User: The target is the acyl carrier protein from Micromonospora: MTDNTRWPPGFEALLRRYLTIDEGAELTPEMALAEHGLDSMATVSLLLDLESEYAVTIPDDRLMDFVTTDVGGLWKMLADAGATPSVARDGGGMSR

The starting antibody Fv, numbered sequentially along each chain, is: VH: QVQLQESGPGLVKPSETLSLTCTVSGYSITSGLGWNWIRQPFGKGLEWMGYISFNGRTDFNPSLKNRVTISRDTSKNQFSLKLSSVTAADTAVYYCARAEPFAILDYWGQGTTVTVSS VL: DIQMTQSPSSLSASVGDRVTITCRASQDGYTLINWYQQKPGKAPKLLIYYNSNLQSGVPSRFSGSGSGTDYTFTISSLQPEDIATYFCQQAGYGFITFGGGTKLEIK

This is the structural model for those sequences.
């Protein structure tokens, strides 16, 4: 199973800065953000970093979903706003 | 119901350290959310001082960060503020407050007045 | 650093009037605004969160709107019990900033 198509590696690295996930544990789509260490101030910073990283704006009416979602839902929310997975640049020159 | 209550001395001498404690009931400060200190000088606006998260992470207002410490006693469900080297400008009402995600301050203590005076 | 410029600093209006208070953020960008009411001698009370969402138990005459750098708080029909100071608050860029407040009085 190639998990690279559901979210890019940079998304996972960014999330690990804000969530409490055991070192070495796999990040799964079902992990609820609230259950993995996302505090009230971290929520703001995570949102801003994701919007900056993927050059998207999450609509105000989706912010309740941001608070209550899991990792998979968060990526879907970004993708719905226009975020795209990155492609490996040094591995073979793939492009869409 | 979630309740927050500030306690501590109402009078502090210049150059000393102001020390306040917030006692939380109805919610464990280690279960989630952010635990904040806000102050309001007499007749003035609100100033956020800093917070401690449920996992012990702290952050502070840049204008105060050299003087502010926030800590907690999880066995008593309390979090505390220390503000060093106080002057008359630190005279204010001090509030503790709980922050929901996106820093929504949904529960506040009633406030405690601290006067800095010789 | 984001500063919140709240205006007006004070306002006098009659019962039944529509009251509007504004907050302007110093930076363009994503900003979530919460609004608080503070009655004399009391702690602030949350009224509006996420720009436009009414907190449970808050009367429907209170509302919020705005985007970008400009945000508005409205009381559609002023009541005597609405005498208070109102504050906007944002939490963008990792810390909390309040507006300077608007003292609302009834003529």
């Amino acid at each position: 199973m190639t998990d690279n198509t559901r979210w890019p590696p940079g998304f996972e690295a960014l999330l690990r800065r804000y969530l409490t996930i055991d070192e070495g544990a796999e990040l799964t789509p079902e992990m609820a953000l609230a259950e993995h260490g996302l505090d009230s101030m971290a929520t703001v910073s995570l949102l801003l970093d994701l919007e900056s990283e993927y050059a998207v704006t999450i609509p105000d009416d989706r912010l309740m979903d941001f608070v209550t979602t899991d990792v998979g839902g968060l990526w879907k929310m970004l993708a719905d706003a226009g975020a795209t997975p990155s492609v490996a640049r040094d591995g073979g020159g793939m492009s869409r | 119901q979630v309740q927050l209550q500030e306690s501590g001395p109402g009078l502090v001498k210049p150059s000393e350290t102001l020390s306040l404690t917030c006692t939380v009931s109805g919610y464990s400060i280690t279960s989630g959310l952010g635990w904040n200190w806000i102050r309001q000088p007499f007749g003035k606006g609100l100033e956020w001082m800093g917070y401690i998260s449920f996992n012990g992470r702290t952050d502070f207002n840049p204008s105060l960060k050299n003087r502010v410490t926030i800590s907690r006693d999880t066995s008593k469900n309390q979090f505390s503020l220390k503000l060093s080297s106080v002057t008359a400008a630190d005279t204010a009402v001090y509030y503790c407050a709980r922050a929901e995600p996106f820093a929504i301050l949904d529960y506040w203590g009633q406030g405690t007045t601290v006067t800095v005076s010789s | 650093d984001i500063q919140m410029t709240q205006s007006p600093s004070s306002l006098s209006a009659s019962v039944g009037d529509r009251v509007t208070i504004t907050c302007r953020a110093s930076q363009d960008g994503y900003t979530l605004i919460n609004w608080y009411q503070q009655k004399p001698g009391k702690a602030p009370k949350l009224l509006i969160y996420y720009n436009s969402n009414l907190q449970s138990g808050v009367p429907s005459r209170f509302s919020g709107s705005g985007s970008g750098t400009d945000y508005t708080f409205t009381i559609s029909s002023l009541q005597p019990e609405d005498i208070a100071t109102y504050f906007c608050q944002q939490a963008g860029y990792g810390f909390i900033t309040f507006g300077g407040g608007t003292k609302l009085e009834i003529k």

Reply: Every structure and binding outcome here comes from computation rather than experiment.

User: Heavy N55 only grazes target T20 and G37. Tell me what heavy N55S does to predicted affinity.

Reply: Leaves it about unchanged, so the start remains the working design. Serine makes no steady contact, and the asparagine probably contributes little.

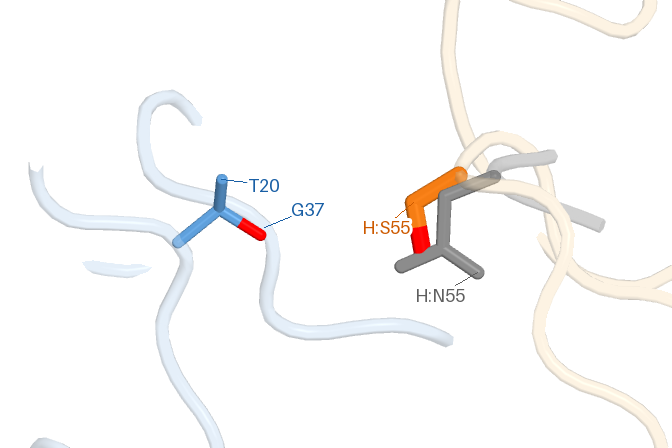
Heavy N55S, with the old side chain gray, the new one orange, and target T20 and G37 blue. Dashes in these pictures mark polar contacts in a single prediction; only those that persist from model to model count as bonds in the text.

User: Heavy P101 touches target T43 and V67. Heavy F102 lies against target T43, V44, L47, L63, F66 and V67, while light F95 brushes target M41. If heavy P101L + heavy F102L + light F95L were made, would binding suffer?

Reply: No, predicted binding improves, and all three edits are kept. Heavy L102 covers the same largely hydrophobic patch, retains a backbone hydrogen bond to target S40 and adds one to T43. Heavy L101 touches target V67, and light L95 stays marginal. The heavy loop may settle better, though no edit is isolated.

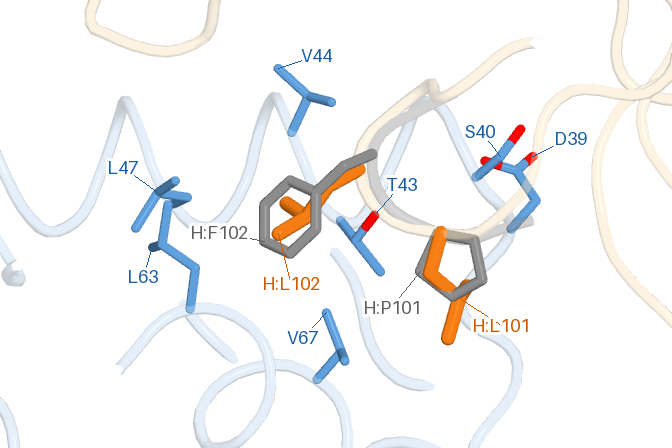
Heavy P101L + heavy F102L beside target S40, T43, V44, L47, L63 and V67.

User: Light T31 hardly reaches target E51. Would the light T31R mutant hurt the binder's grip?

Reply: No, it is predicted to improve it, and joins the working design. Arginine forms salt bridges with target E51 and D60, rests against T57 and hydrogen-bonds to the I58 backbone. Its length and positive charge likely suit this acidic area.

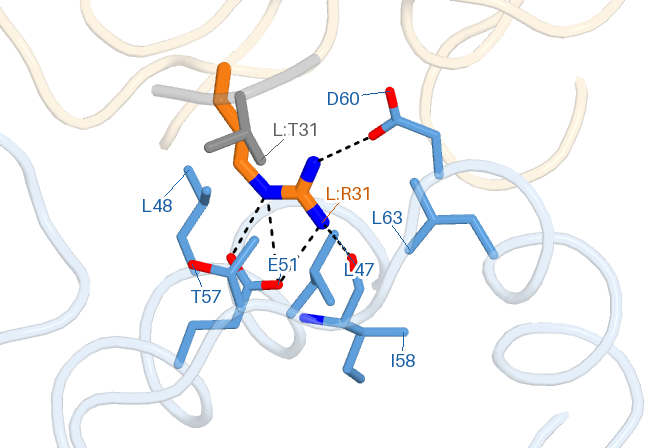
Light T31R near target E51, T57, I58 and D60.

User: Heavy L102 sits in the hydrophobic patch, its backbone bonded to target S40 and T43. Tell me what heavy L102I does to affinity.

Reply: Lowers it sharply in the prediction, so leucine stays. Isoleucine loses both bonds and touches only target V67. Branching next to the backbone probably keeps the loop from seating, despite similar hydrophobicity.

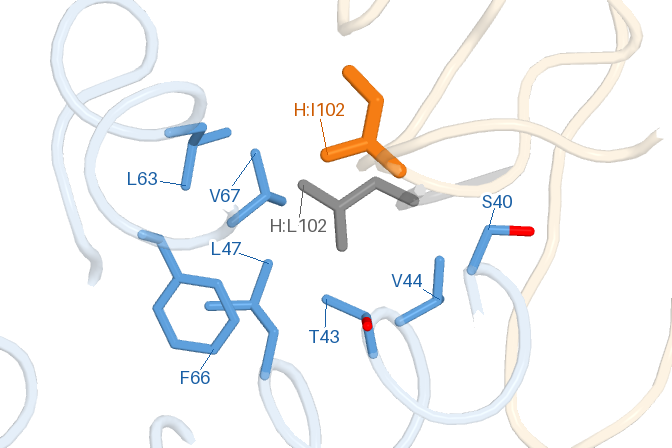
Heavy L102I among target S40, T43, V44, L47, F66 and V67.

User: Light N53 hydrogen-bonds to the backbone of target D60. If that same isoleucine came as heavy L102I + light N53D, would binding suffer?

Reply: Yes, modelled binding suffers, and neither edit is kept. Heavy I102 touches only target T43 and V44, again without its backbone bonds, and light D53 loses steady contact. Charge repulsion from target D60 may accompany the poor isoleucine fit.

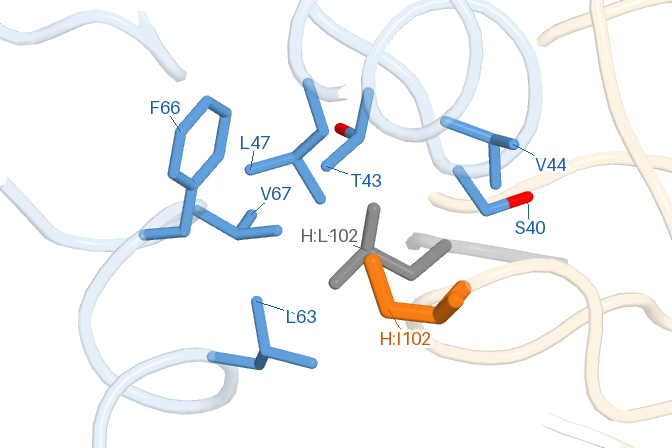
Heavy L102I in the double mutant, near target S40, T43, V44 and V67.

User: Heavy I104 has no steady contact, and light Y50 rests on target L63 and M64. Would heavy I104F + light Y50F hurt the grip?

Reply: No, the predicted grip improves, and both carry forward. Heavy F104 reaches target M64, while light F50 keeps the tyrosine's partners. Extra nonpolar packing plausibly outweighs light Y93 letting go of target S45 and D49.

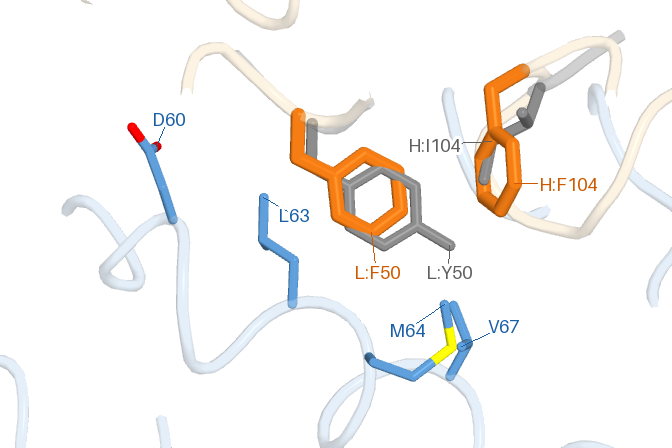
Heavy I104F + light Y50F around target L63 and M64.

User: Light L32 touches target L47, and light S52 skims target D60. Tell me what light L32F + light S52M does to affinity.

Reply: Lowers the predicted affinity, so both are dropped. Light F32 adds target L63 and light M52 stays peripheral, but light N53 loses its bond to target D60. The bulkier residues may displace their neighbours, though the mixed contacts leave the cause unclear.

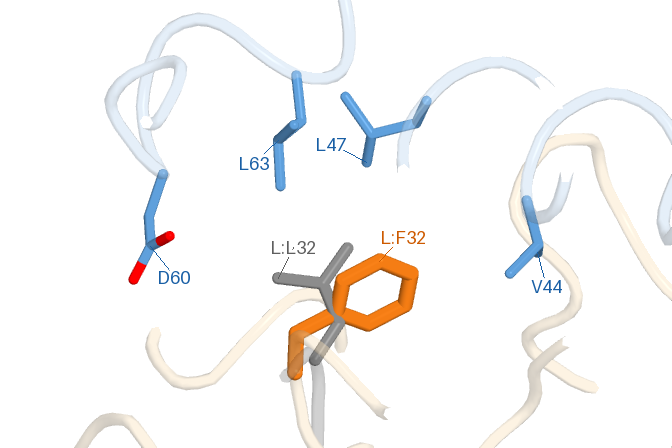
Light L32F beside target V44, L47, D60 and L63.

User: Heavy F54 covers target G37, L38 and D39, while heavy A103 grazes target S40, M41 and V44. If heavy F54M + heavy A103S were made, would binding suffer?

Reply: Yes, it is expected to, and the working design stands. Methionine keeps the ring's partners and serine bonds to the target S40 backbone. Heavy G34 loses its bond to that target residue as heavy L33 engages it. This rearrangement or the loss of a flat ring could be responsible.

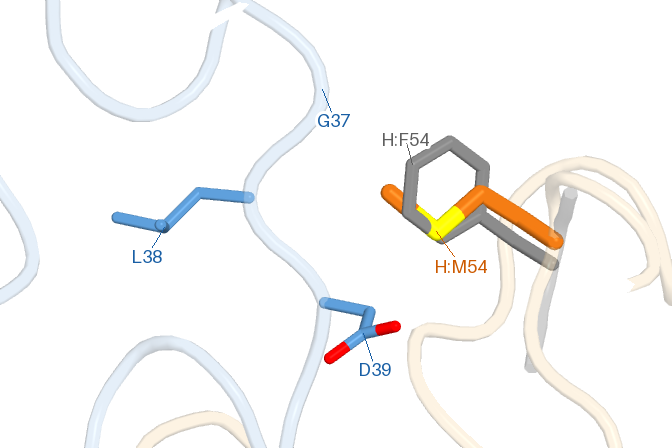
Heavy F54M against target G37, L38 and D39.

User: Heavy E100 bonds to target S40 through its backbone, and light R31 bridges target E51 and D60. Would heavy E100L + light R31T hurt the grip?

Reply: Yes, predicted binding weakens greatly, so neither stays. Heavy L100 keeps the backbone bond, but light T31 gives up both salt bridges. Undoing the earlier gain probably costs much, although the heavy edit may contribute.

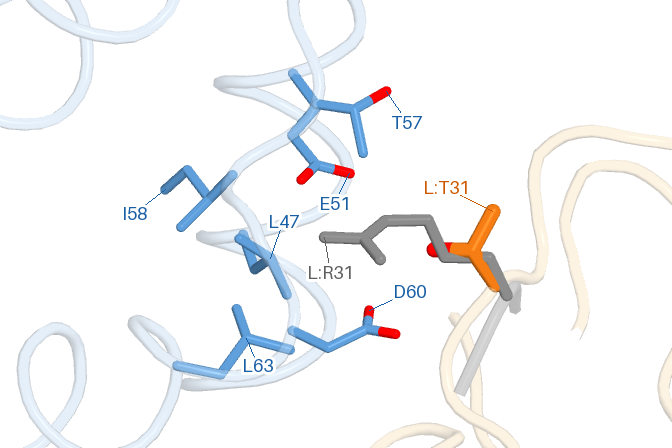
Light R31T near target E51, T57, I58 and D60.

User: Heavy L101 now contacts target T43 and V67. Tell me what heavy L101K does to affinity.

Reply: Lowers it, as computed, and leucine remains. Lysine holds only target V67, and heavy L102 loses its bond to target T43. A charge is probably unwelcome beside this hydrophobic patch.

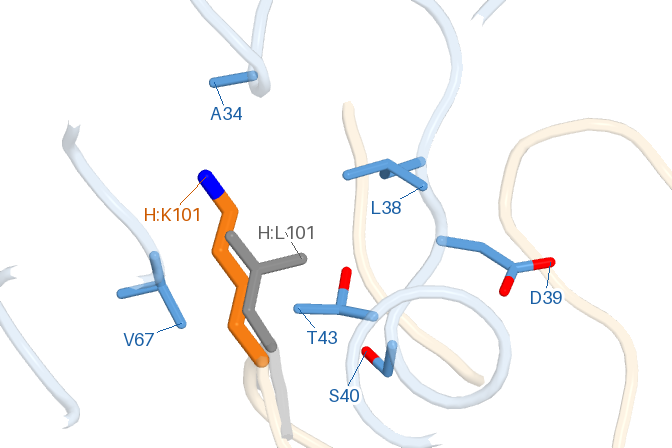
Heavy L101K beside target D39, S40, T43 and V67.

User: Light R31 still bridges target E51 and D60, and light G94 brushes target M41. If light R31H + light G94Y were made, would binding suffer?

Reply: No, modelled binding improves, making this mutant the working design. Histidine loses the salt bridges but hydrogen-bonds to target E51 and lies against T57 and L63. Tyrosine spreads over target M41, A42 and S45. The added packing may compensate, but neither edit can take sole credit.

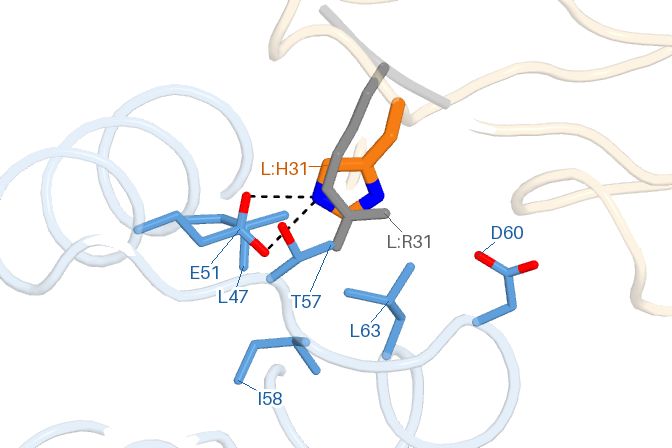
Light R31H among target E51, T57, D60 and L63.

User: Light S52 now hydrogen-bonds to target D60, and light Y94 covers target M41, A42 and S45. Would light S52Y + light Y94N hurt the grip?

Reply: No, predicted binding holds roughly steady, and the working design is unchanged. Light Y52 leans on target D60 and D61, bonding to the latter's backbone, while light N94 retains only glancing contacts. The gain and loss may cancel.

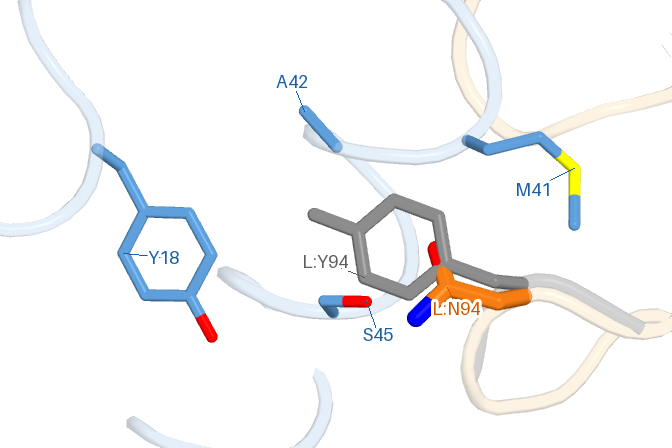
Light Y94N near target M41, A42 and S45.

User: Light A91 touches target V44, and light Y94 still covers target M41, A42 and S45. Tell me what light A91L + light Y94D does to affinity.

Reply: Lowers the expected affinity, so both are discarded. Leucine gains no new partner, aspartate sheds most of the ring's packing, and heavy L102 loses its backbone bond to target S40. Crowding, lost packing or added negative charge could each play a part.

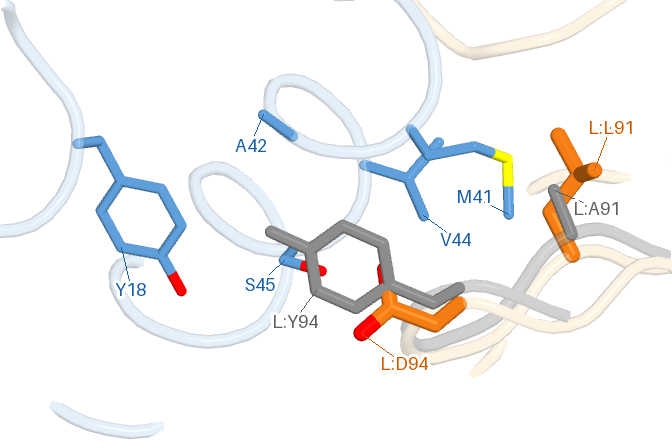
Light A91L + light Y94D beside target M41, A42, V44 and S45.

User: Light Y93 lies along target S45, L48 and D49, hydrogen-bonding to the last. If light Y93T were made, would binding suffer?

Reply: Yes, predicted binding suffers, and tyrosine stays. Threonine merely grazes target S45, and light H31 also disengages from target E51 and T57. Threonine seems too short to span this helix face, even with a hydroxyl.

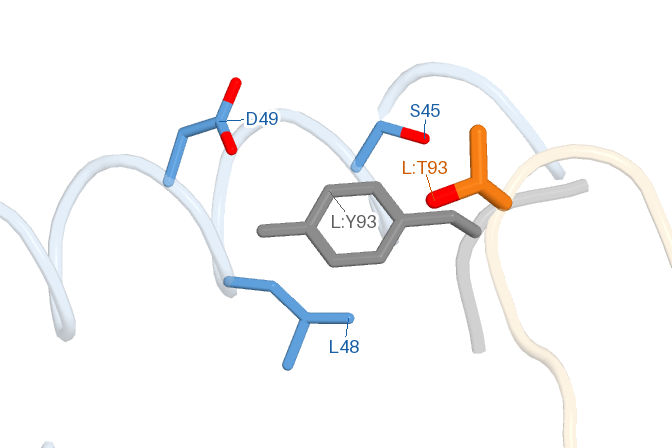
Light Y93T near target S45, L48 and D49.

User: Heavy A99 bonds to target S40 through its backbone, light F50 touches target L63 and M64, and light Y93 spans target S45, L48 and D49. Would heavy A99D + light F50Y + light Y93G hurt the grip?

Reply: Yes, computed binding weakens, and none is kept. Heavy D99 still bonds to target S40 and light Y50 keeps its partners, but light G93 has no steady contact, and heavy G34 and L102 lose their bonds to target S40. Losing light Y93 likely matters, as in the previous mutant.

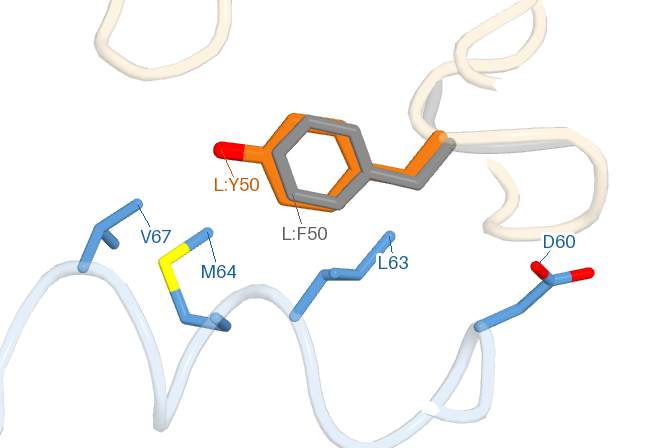
Light F50Y beside target D60, L63, M64 and V67.

User: Which design comes out best, and what does this target want?

Reply: The best carries heavy P101L + F102L + I104F and light T31H + Y50F + G94Y + F95L, and is predicted to bind far better than the start: VH: QVQLQESGPGLVKPSETLSLTCTVSGYSITSGLGWNWIRQPFGKGLEWMGYISFNGRTDFNPSLKNRVTISRDTSKNQFSLKLSSVTAADTAVYYCARAELLAFLDYWGQGTTVTVSS VL: DIQMTQSPSSLSASVGDRVTITCRASQDGYHLINWYQQKPGKAPKLLIYFNSNLQSGVPSRFSGSGSGTDYTFTISSLQPEDIATYFCQQAGYYLITFGGGTKLEIK

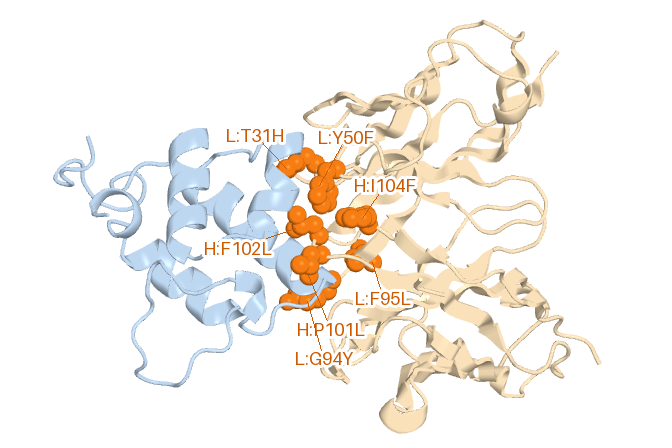
The final complex, with the target pale blue, the binder pale orange and the changed side chains as orange spheres.

The predictions favor leucine at heavy 102, filling the patch around target V44, L47 and F66 with its backbone bonded to S40 and T43. They favor nonpolar neighbours too: leucine at heavy 101 and, tested as a pair, phenylalanines at heavy 104 and light 50 around target M64. Heavy Y51, S53 and F54 surround target D39.

Light 31 does best reaching target E51, with arginine or with histidine accompanied by light Y94. Light 93 prefers tyrosine, which supplies both packing and hydrogen bonds at target D49. The edits to avoid, by these predictions, are isoleucine at heavy 102, lysine at heavy 101, and short side chains at light 31 or 93.